Designing a nanobody against an Acetobacteraceae NUDIX hydrolase

The surface this nanobody covers on its target, a NUDIX hydrolase from Acetobacteraceae, is a mixture of strands, helices and loops. The strands display leucines, a proline and a tryptophan, while the helices and loops carry both acidic and basic side chains.

Target sequence: MVNLDPPALPLVAALPYRLGRHGLEILLINSRATRGWSIPKGAPSDARHPHRTAEIEAFQQAGVRGAMSRKALGPYASAWRLPEGGEQSAEVEIFPLLVSNEAATWPEKPHCRRVWFPAQEAAGKVEEDALAQIIRDWLAERVDNGRGLTKQARGRGGSRHG

Starting nanobody: EVQLVESGGGLVQAGGFLRLSCELRGSIFNVKNMAWFRQAPGKEREFVAGMLYNGEYAEFVKGRFTISRDNAKSTVYLQMSSLKPEDTAIYFCARAGGGGLYYREEEVYYWGRGTQVTVSS

In silico complex, binder last:
């Protein structure tokens, strides 16, 4: 029996996506902090709903804004390596973000790459298997309803955050 | 541009206390991913305390140090008590990226200039 101490800590994340010419695309980021391809995430705030924290982190880390879902995916379990060799467990809620605006400059731009991938390729890029599975499940559900999603994304009239 | 401005260092006798402050200046970050590191002469810089949630601490502080924040002032604090000569070091304020743990130096994006803490025996 493994005693998890300290307890799992909450994190919230944004899953930025768009409808590209060849289907859904997912924005991933890569930085020293993420140690590979991942999505913008951060600690929740006592002063904000989780989806609003995810919205802020998406802009701070990736420079994107758009229509943020209030319904979370996950949660999934994540782990962070501590300096002394142990791990800190985390539980990550993910909020899909339909991107309508990509800023040319953003807070973490000097330290953080952002790249759009075809959505199925993105699931193969992320470092965490649990995140990859959430992405694949989300995509499968949207493909099953994909005519509706594709129509809805295009039918929104091209509104943009700017 | 992001700036971290430390203050509160100085000379103190063993058993004493100090309060370090770090003000985050710039337009873009909250204070949640802030941390303190220290570097003693001849040693590598090491994590001391972080403010991701309610305060995370290196084992060698053993409840002697307390990190806190004042979001309205964009400031984090390190309250240091029961100071020992071994705590003598330059203390650095650090800001990690939003997706990282500030427990590791390689995840730090911005460093302050450091403030000297000297604990006399």
């Amino acid at each position: 029996m493994v005693n998890l101490d300290p307890p799992a800590l909450p994190l919230v994340a944004a899953l930025p996506y768009r409808l590209g010419r060849h289907g859904l695309e997912i924005l991933l980021i890569n930085s020293r902090a993420t140690r590979g391809w991942s999505i913008p995430k951060g600690a929740p705030s006592d002063a904000r709903h989780p989806h609003r924290t995810a919205e802020i982190e998406a802009f701070q880390q990736a420079g994107v804004r758009g229509a943020m879902s209030r319904k979370a995916l996950g949660p999934y379990a994540s782990a962070w390596r501590l300096p002394e060799g142990g791990e800190q467990s985390a539980e990550v809620e993910i909020f899909p973000l339909l991107v309508s605006n990509e800023a040319a400059t953003w807070p973490e731009k000097p330290h953080c790459r952002r790249v759009w991938f075809p959505a199925q390729e993105a699931a193969g890029k992320v470092e965490e298997d649990a995140l990859a599975q959430i992405i694949r499940d989300w995509l499968a559900e949207r493909v099953d309803n994909g005519r509706g999603l594709t129509k809805q994304a295009r039918g929104r009239g091209g509104s943009r955050h700017g | 541009e992001v700036q971290l401005v430390e203050s509160g260092g100085g000379l103190v006798q063993a058993g004493g206390f100090l309060r370090l402050s770090c003000e985050l200046r710039g337009s873009i970050f909250n204070v949640k991913n802030m941390a303190w590191f220290r570097q003693a002469p001849g040693k590598e810089r090491e994590f001391v305390a972080g403010m991701l949630y309610n305060g995370e601490y290196a084992e060698f502080v053993k409840g002697r140090f307390t990190i806190s924040r004042d979001n309205a002032k964009s400031t984090v604090y390190l309250q240091m008590s029961s100071l020992k000569p071994e705590d003598t070091a330059i203390y650095f304020c650090a800001r990690a990226g939003g997706g990282g743990l500030y427990y590791r130096e390689e995840e730090v994006y911005y460093w302050g200039r450091g403030t000297q803490v000297t604990v006399s025996s």

Numbering runs sequentially along each chain and follows no antibody scheme. Residues belong to the binder unless I label them as the target's. All structures and binding outcomes here are computed, and none has been measured. Each round mutates the best design so far and is compared with it.

In the first round, K32->Y is predicted to be strongly unfavorable for binding. In CDR1, K32 hydrogen bonds to the backbone of target A43 and P44 and rests against that alanine. With tyrosine there, the nanobody has no reliable placement on the target. A rigid ring is probably a poor substitute for a flexible chain ending in an amine, and the starting design stays.

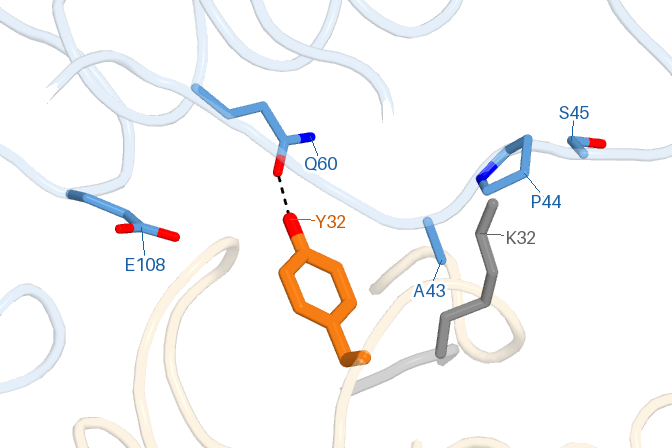
K32->Y near target A43, P44 and E108, with the old side chain in gray, the new one in orange and target residues in blue. The close-ups each come from a single predicted structure, whose polar contacts are dashed; the description keeps to bonds found in a majority of the models.

Upon I28->K in CDR1, with G98->S and G99->Y in CDR3, the complex is predicted to form less readily. I28 lies against target P107, whereas lysine only grazes target Q60. S98 keeps the backbone hydrogen bond to target E108 and adds side-chain bonds to target E57 and E108. Y99 settles against target A33, T34 and K41 and hydrogen bonds to that lysine, where glycine made little contact. Meanwhile Y103 loses target P83. The added contacts evidently do not guarantee a better design, and no single mutation can be blamed. None is kept.

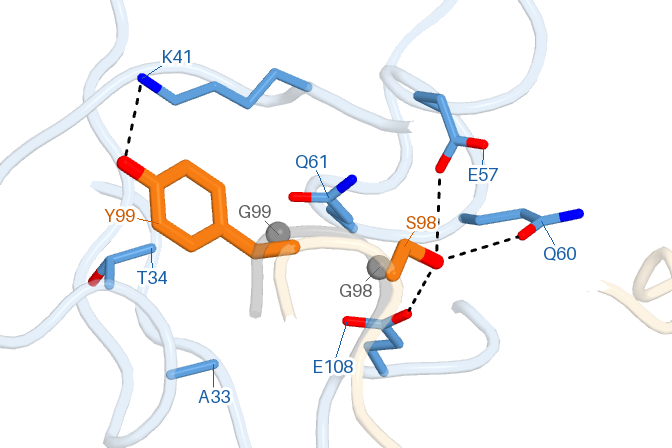
G98->S and G99->Y among target A33, T34, K41, E57 and E108.

The complex with the binder bearing Y102->N is predicted to be tighter than with the starting design. This CDR3 tyrosine has no lasting contact with the target, while asparagine both touches and hydrogen bonds to target W80. The short amide seems to find a partner that the long ring misses. N102 is carried forward.

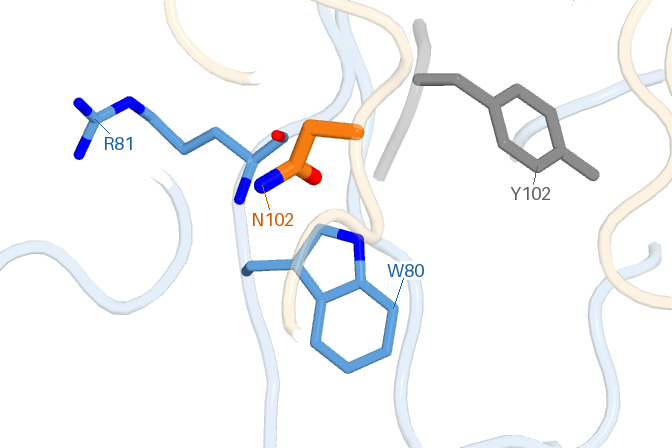
Y102->N beside target W80 and R81, with the old binder laid onto the new pose.

V31->S in CDR1 with E107->D in CDR3 gives a better predicted binder. Valine makes no consistent contact, but S31 nestles against target G42 and A43, pairs backbone to backbone with that alanine, and hydrogen bonds to target E57. E107 by now only brushes target A33, whereas the shorter aspartate sits against it and forms a salt bridge with target R35.

The whole nanobody also shifts. K32 gains a salt bridge to target E108 and E56 meets target L82 and P83, while hydrogen bonds go missing from K32 to target A43, G98 to target E108 and V108 to target R32. Small polar side chains plausibly allow a closer fit, though their contributions cannot be separated. Both mutations join the best design so far.

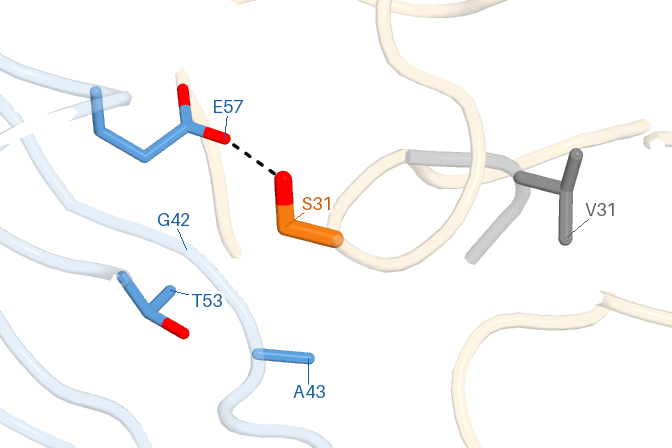
V31->S near target G42, A43 and E57, with the old binder laid onto the new pose.

Predicted binding after K32->Y, tried again on this new background, deteriorates sharply. The lysine now forms salt bridges with target E57 and E108, which a neutral tyrosine cannot do, and the variant finds no convincing pose. Lysine seems to suit this spot in both arrangements, and it stays.

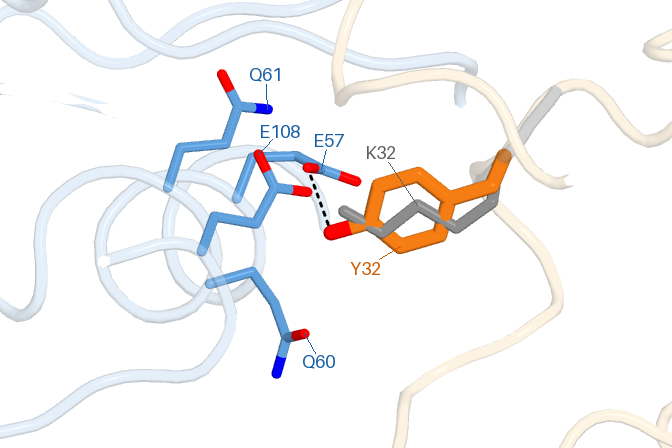
K32->Y with target E57, Q60, Q61 and E108.

Y53->F in CDR2 together with L101->F in CDR3 is computed to be unfavorable for binding. F53 still covers target L9, P10 and A43, but lacks the hydroxyl that bonds to the backbone of target P10. F101 trades the leucine's contacts with target L9 and Q88 for target L11, staying on target W80 and adding a backbone hydrogen bond to it. Elsewhere N102 loses its bonds to target A33 and R35, although G98 and E106 gain polar contacts. This round alone cannot assign the cost, and the pair is dropped.

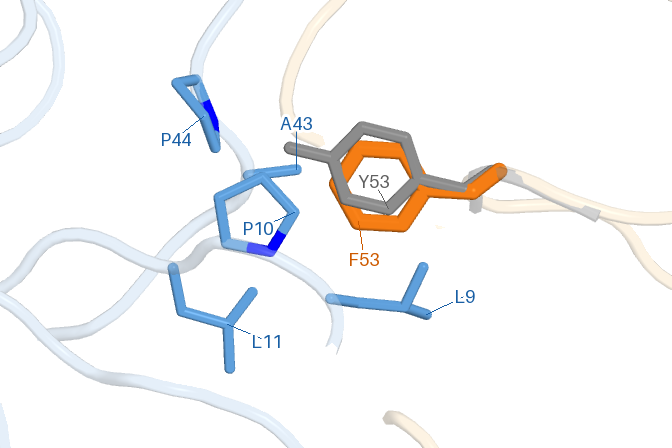
Y53->F against target L9, P10, L11 and A43.

With Y57->F in CDR2 plus D107->K and Y110->K in CDR3, the complex is expected to form much less readily. Y57 hardly reaches target E84, but D107 pairs with target R35 and Y110 hydrogen bonds to the backbone of target P107. No dependable pose emerges for the variant. Placing a lysine opposite an arginine is a reasonable suspect, though it is not tested alone. All three are discarded.

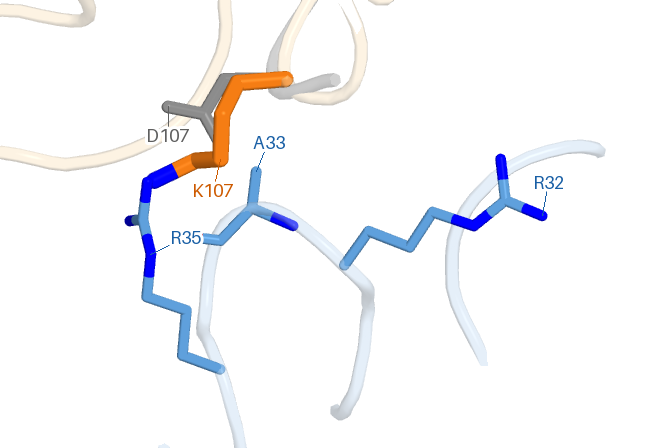
D107->K near target R32, A33 and R35, with the variant laid onto the earlier design's pose.

The complex bearing Y53->F alone is predicted to be looser than with the best design so far. The ring keeps its contacts with target L9, P10 and A43, but the bond to the target P10 backbone disappears, as does the one from N102 to target A33. Since only a hydroxyl is removed, that group appears to matter, and its loss could account for the earlier result with L101->F. Y53 stays.

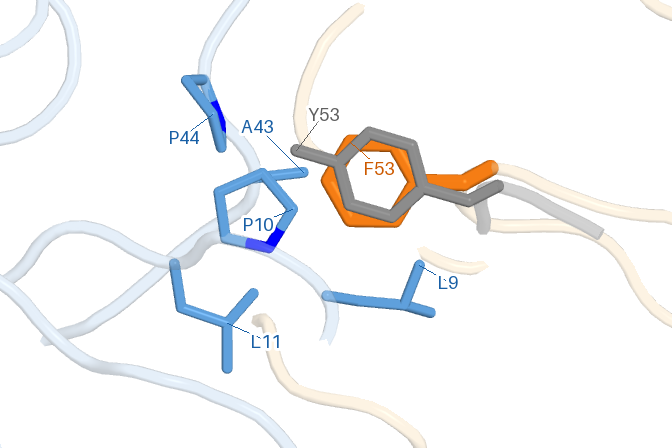
Y53->F with target L9, P10, A43 and P44.

Y109->F in CDR3 makes a far worse predicted binder. The tyrosine hydrogen bonds to target S31, lies against target A33, E108 and H111, and bonds to that histidine through its backbone. With phenylalanine, the nanobody can no longer be placed with confidence. The hydroxyl may hold this part of the loop in register, and Y109 is retained.

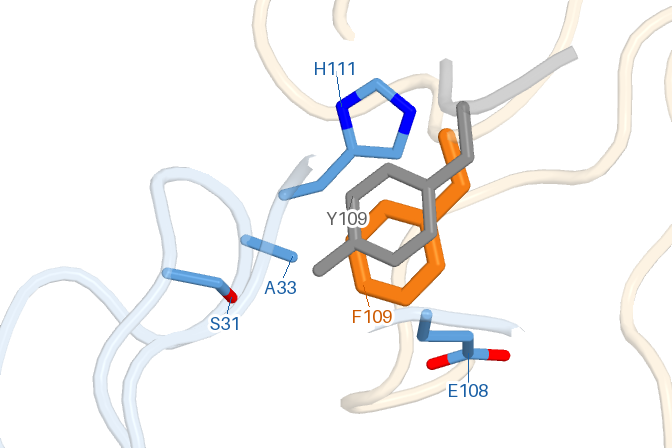
Y109->F among target S31, A33, E108 and H111.

Modelled binding after R104->L in CDR3 deteriorates. R104 lies against target R35 despite their like charges, and leucine scarcely reaches it. The pose shifts and picks up some contacts, but binder S31 loses target E57, K32 loses its salt bridge to target E108, and Y53 loses its bond to target P10. The arginine's packing may be worth more than the repulsion costs, and it stays.

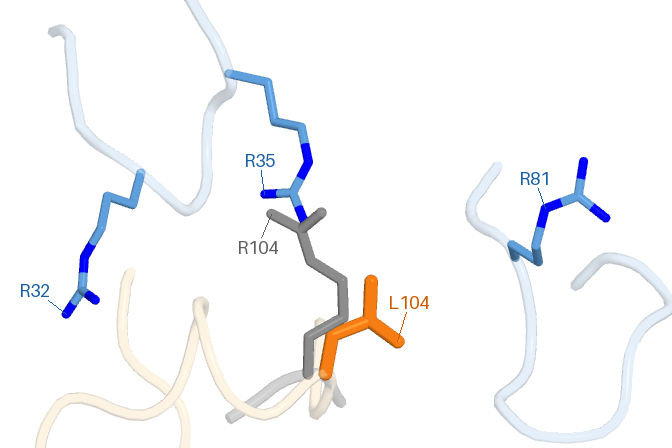
R104->L near target R32, R35 and R81.

S31->Y in the binder's CDR1 is predicted to be highly unfavorable for binding. Tyrosine spreads over target A43, P44 and S45, but gives up the serine's backbone pairing with target A43 and its bond to target E57. The salt bridge from K32 to target E108 also goes, and new backbone bonds elsewhere do not appear to compensate. With serine faring better than tyrosine, this site probably suits a small polar residue. Serine is kept.

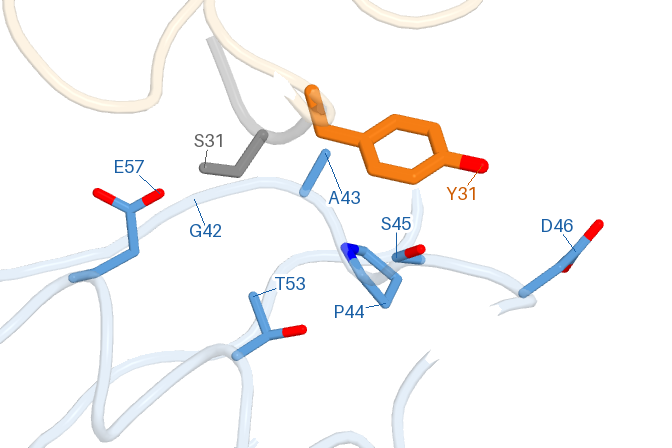
Binder S31->Y beside target G42, A43, P44, S45 and E57.

Upon K32->Y with G99->A, the modelled complex forms far less readily. K32 can no longer pair with target E57 and E108, while G99 had only skimmed target K41 and Q61. The variant has no trustworthy pose and is set aside. K32->Y does this by itself, so we learn little about the alanine.

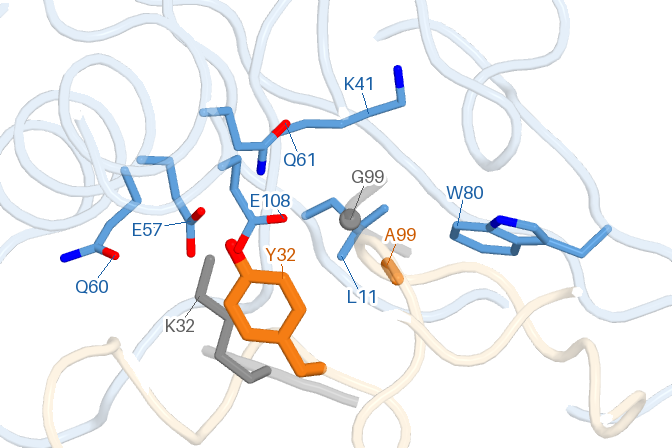
K32->Y and G99->A with target K41, E57, Q61 and E108.

The complex bearing E56->D in CDR2, with R104->P and Y109->F in CDR3, is predicted to be much looser than with the best design so far. Beforehand, E56 rests on target L82 and P83, R104 leans on target R35, and Y109 bonds to target S31. Afterwards there is no clear binding mode. Y109->F is enough to cause that, which leaves the effects of the shorter acid and the proline unresolved. None is carried forward.

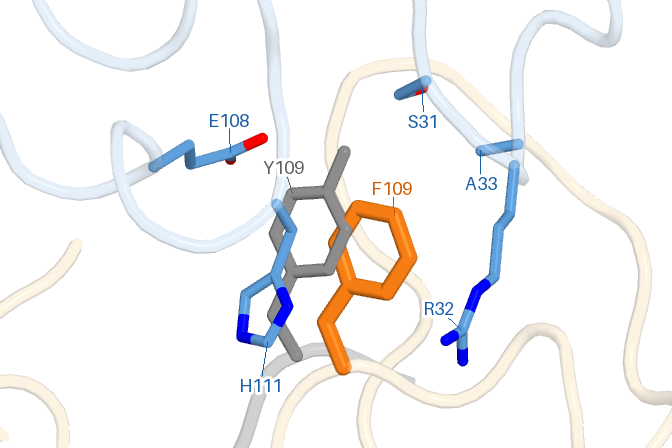
Y109->F near target S31, R32, A33 and H111.

E56->D and Y57->I in CDR2, with G98->F in CDR3, yield a much worse binder in the prediction. Position 56 lets go of target L82 and P83, and position 57 loses its faint touch on target E84. F98, for all its bulk, only skims target K41, G42 and Q61, making about as little contact as glycine did. The nanobody moves and gains some packing, but binder S31 and K32 both lose target E57. The ring may be displacing CDR1, though the three mutations are not separated. The set is dropped.

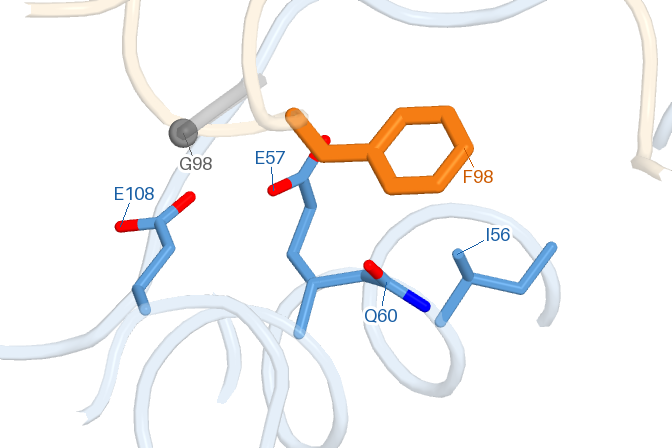
G98->F with target I56, E57, Q60 and E108, the old binder laid onto the new pose.

Expected binding after I28->N in CDR1, with R95->E and D107->Q in CDR3, deteriorates greatly. In the best design so far, I28 contacts target I56 and Q60, R95 forms a salt bridge with target E108, and D107 forms one with target R35. The mutations make the first residue polar, reverse the second's charge and neutralize the third, and no credible pose remains. Lost charge complementarity is a likely contributor, and the earlier residues stay.

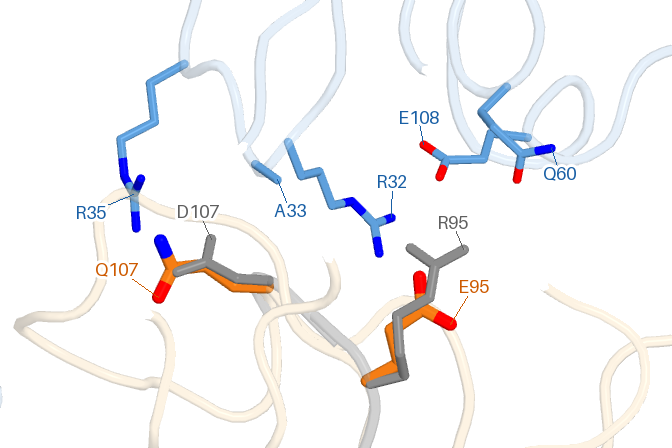
D107->Q and R95->E near target A33, R35 and E108, with the variant laid onto the earlier design's pose.

The combination of K32->R, Y53->I and Y109->L, one in each CDR, is computed to be very unfavorable for binding. Arginine keeps the charge that pairs with target E57 and E108 but changes its shape. The aliphatic replacements cannot supply the tyrosines' side-chain hydrogen bonds to target P10 and S31. Without a reliable pose or separate tests, the damage cannot be divided among them, and none is kept.

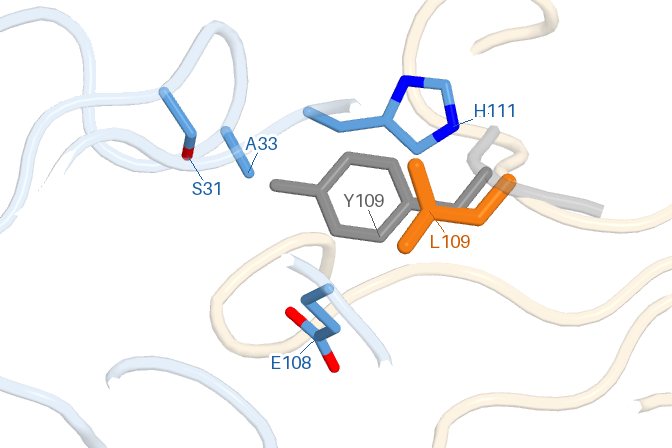
Y109->L among target S31, A33, E108 and H111.

Upon Y53->V, the complex is predicted to form much less readily. Valine has neither the ring that covers target L9, P10 and A43 nor the hydroxyl that reaches the target backbone, and the nanobody's placement becomes uncertain. Phenylalanine costs less here, which suggests that ring and hydroxyl each contribute. Y53 remains.

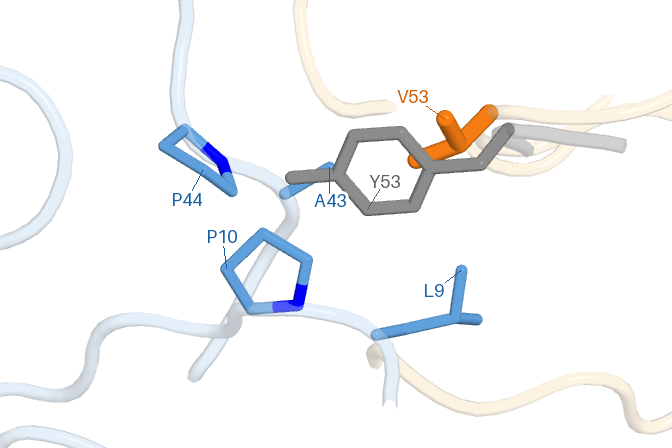
Y53->V beside target L9, P10, A43 and P44.

The complex bearing E56->H in CDR2, with L101->F and Y103->F in CDR3, is predicted to be tighter than with the best design so far. Where E56 lay on target L82 and P83, histidine contacts target L82 and E84 and hydrogen bonds to that glutamate. F101 keeps the leucine's partners, target L9, W80 and Q88, and F103 adds target L82 to the contact with target P83. E59 no longer sits near the like charge of target E84, while N102 stops packing against target W80. Less acid near target E84 and better hydrophobic coverage could both help, but the credit belongs to the group. All three are kept.

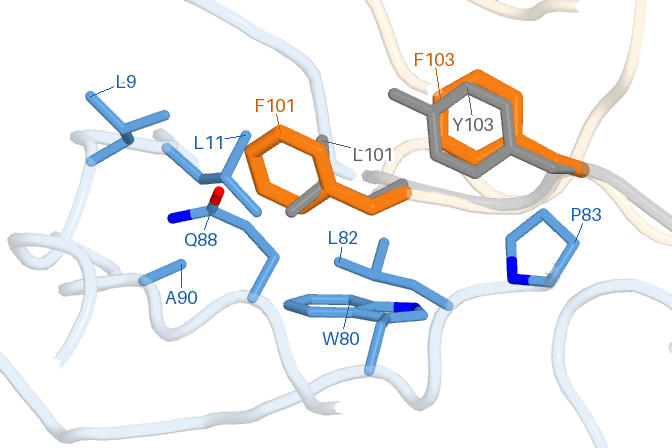
L101->F and Y103->F with target L9, W80, L82, P83 and Q88.

That makes the overall best design the one with V31->S, E56->H, L101->F, Y102->N, Y103->F and E107->D. It is predicted to bind far better than the start, and its interface is modelled with confidence.

Final nanobody: EVQLVESGGGLVQAGGFLRLSCELRGSIFNSKNMAWFRQAPGKEREFVAGMLYNGHYAEFVKGRFTISRDNAKSTVYLQMSSLKPEDTAIYFCARAGGGGFNFREEDVYYWGRGTQVTVSS

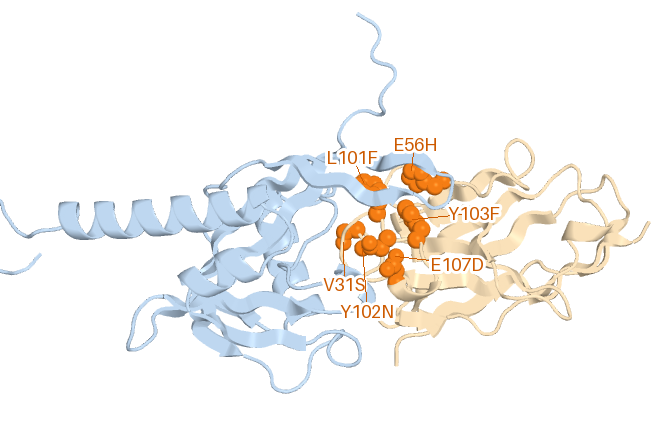
The whole final complex, with the target in pale blue, the binder in pale orange and the side chains that differ from the start as orange spheres.

For this target, the predictions favor a binder that matches the local charges: K32 facing target E57 and E108, R95 facing target E108, and D107 facing target R35. They favor tyrosine at binder positions 53 and 109, where the ring packs and the hydroxyl hydrogen bonds, and small polar residues at 31 and 102, reaching target E57 and W80 respectively. Over target L9, W80, L82 and P83 they favor hydrophobic residues at 101 and 103, with a hydrogen-bonding partner for target E84 at 56. The support for positions 56, 95, 101, 103 and 107 comes only from combined mutations, so it is less certain.

The predictions argue against tyrosine at 31 or 32, against removing the hydroxyl at 53 or 109, and against swapping R104 for leucine just because it lies near another arginine. They also give little reason to add bulk at glycines 98 and 99, since every combination that does so is predicted to bind worse.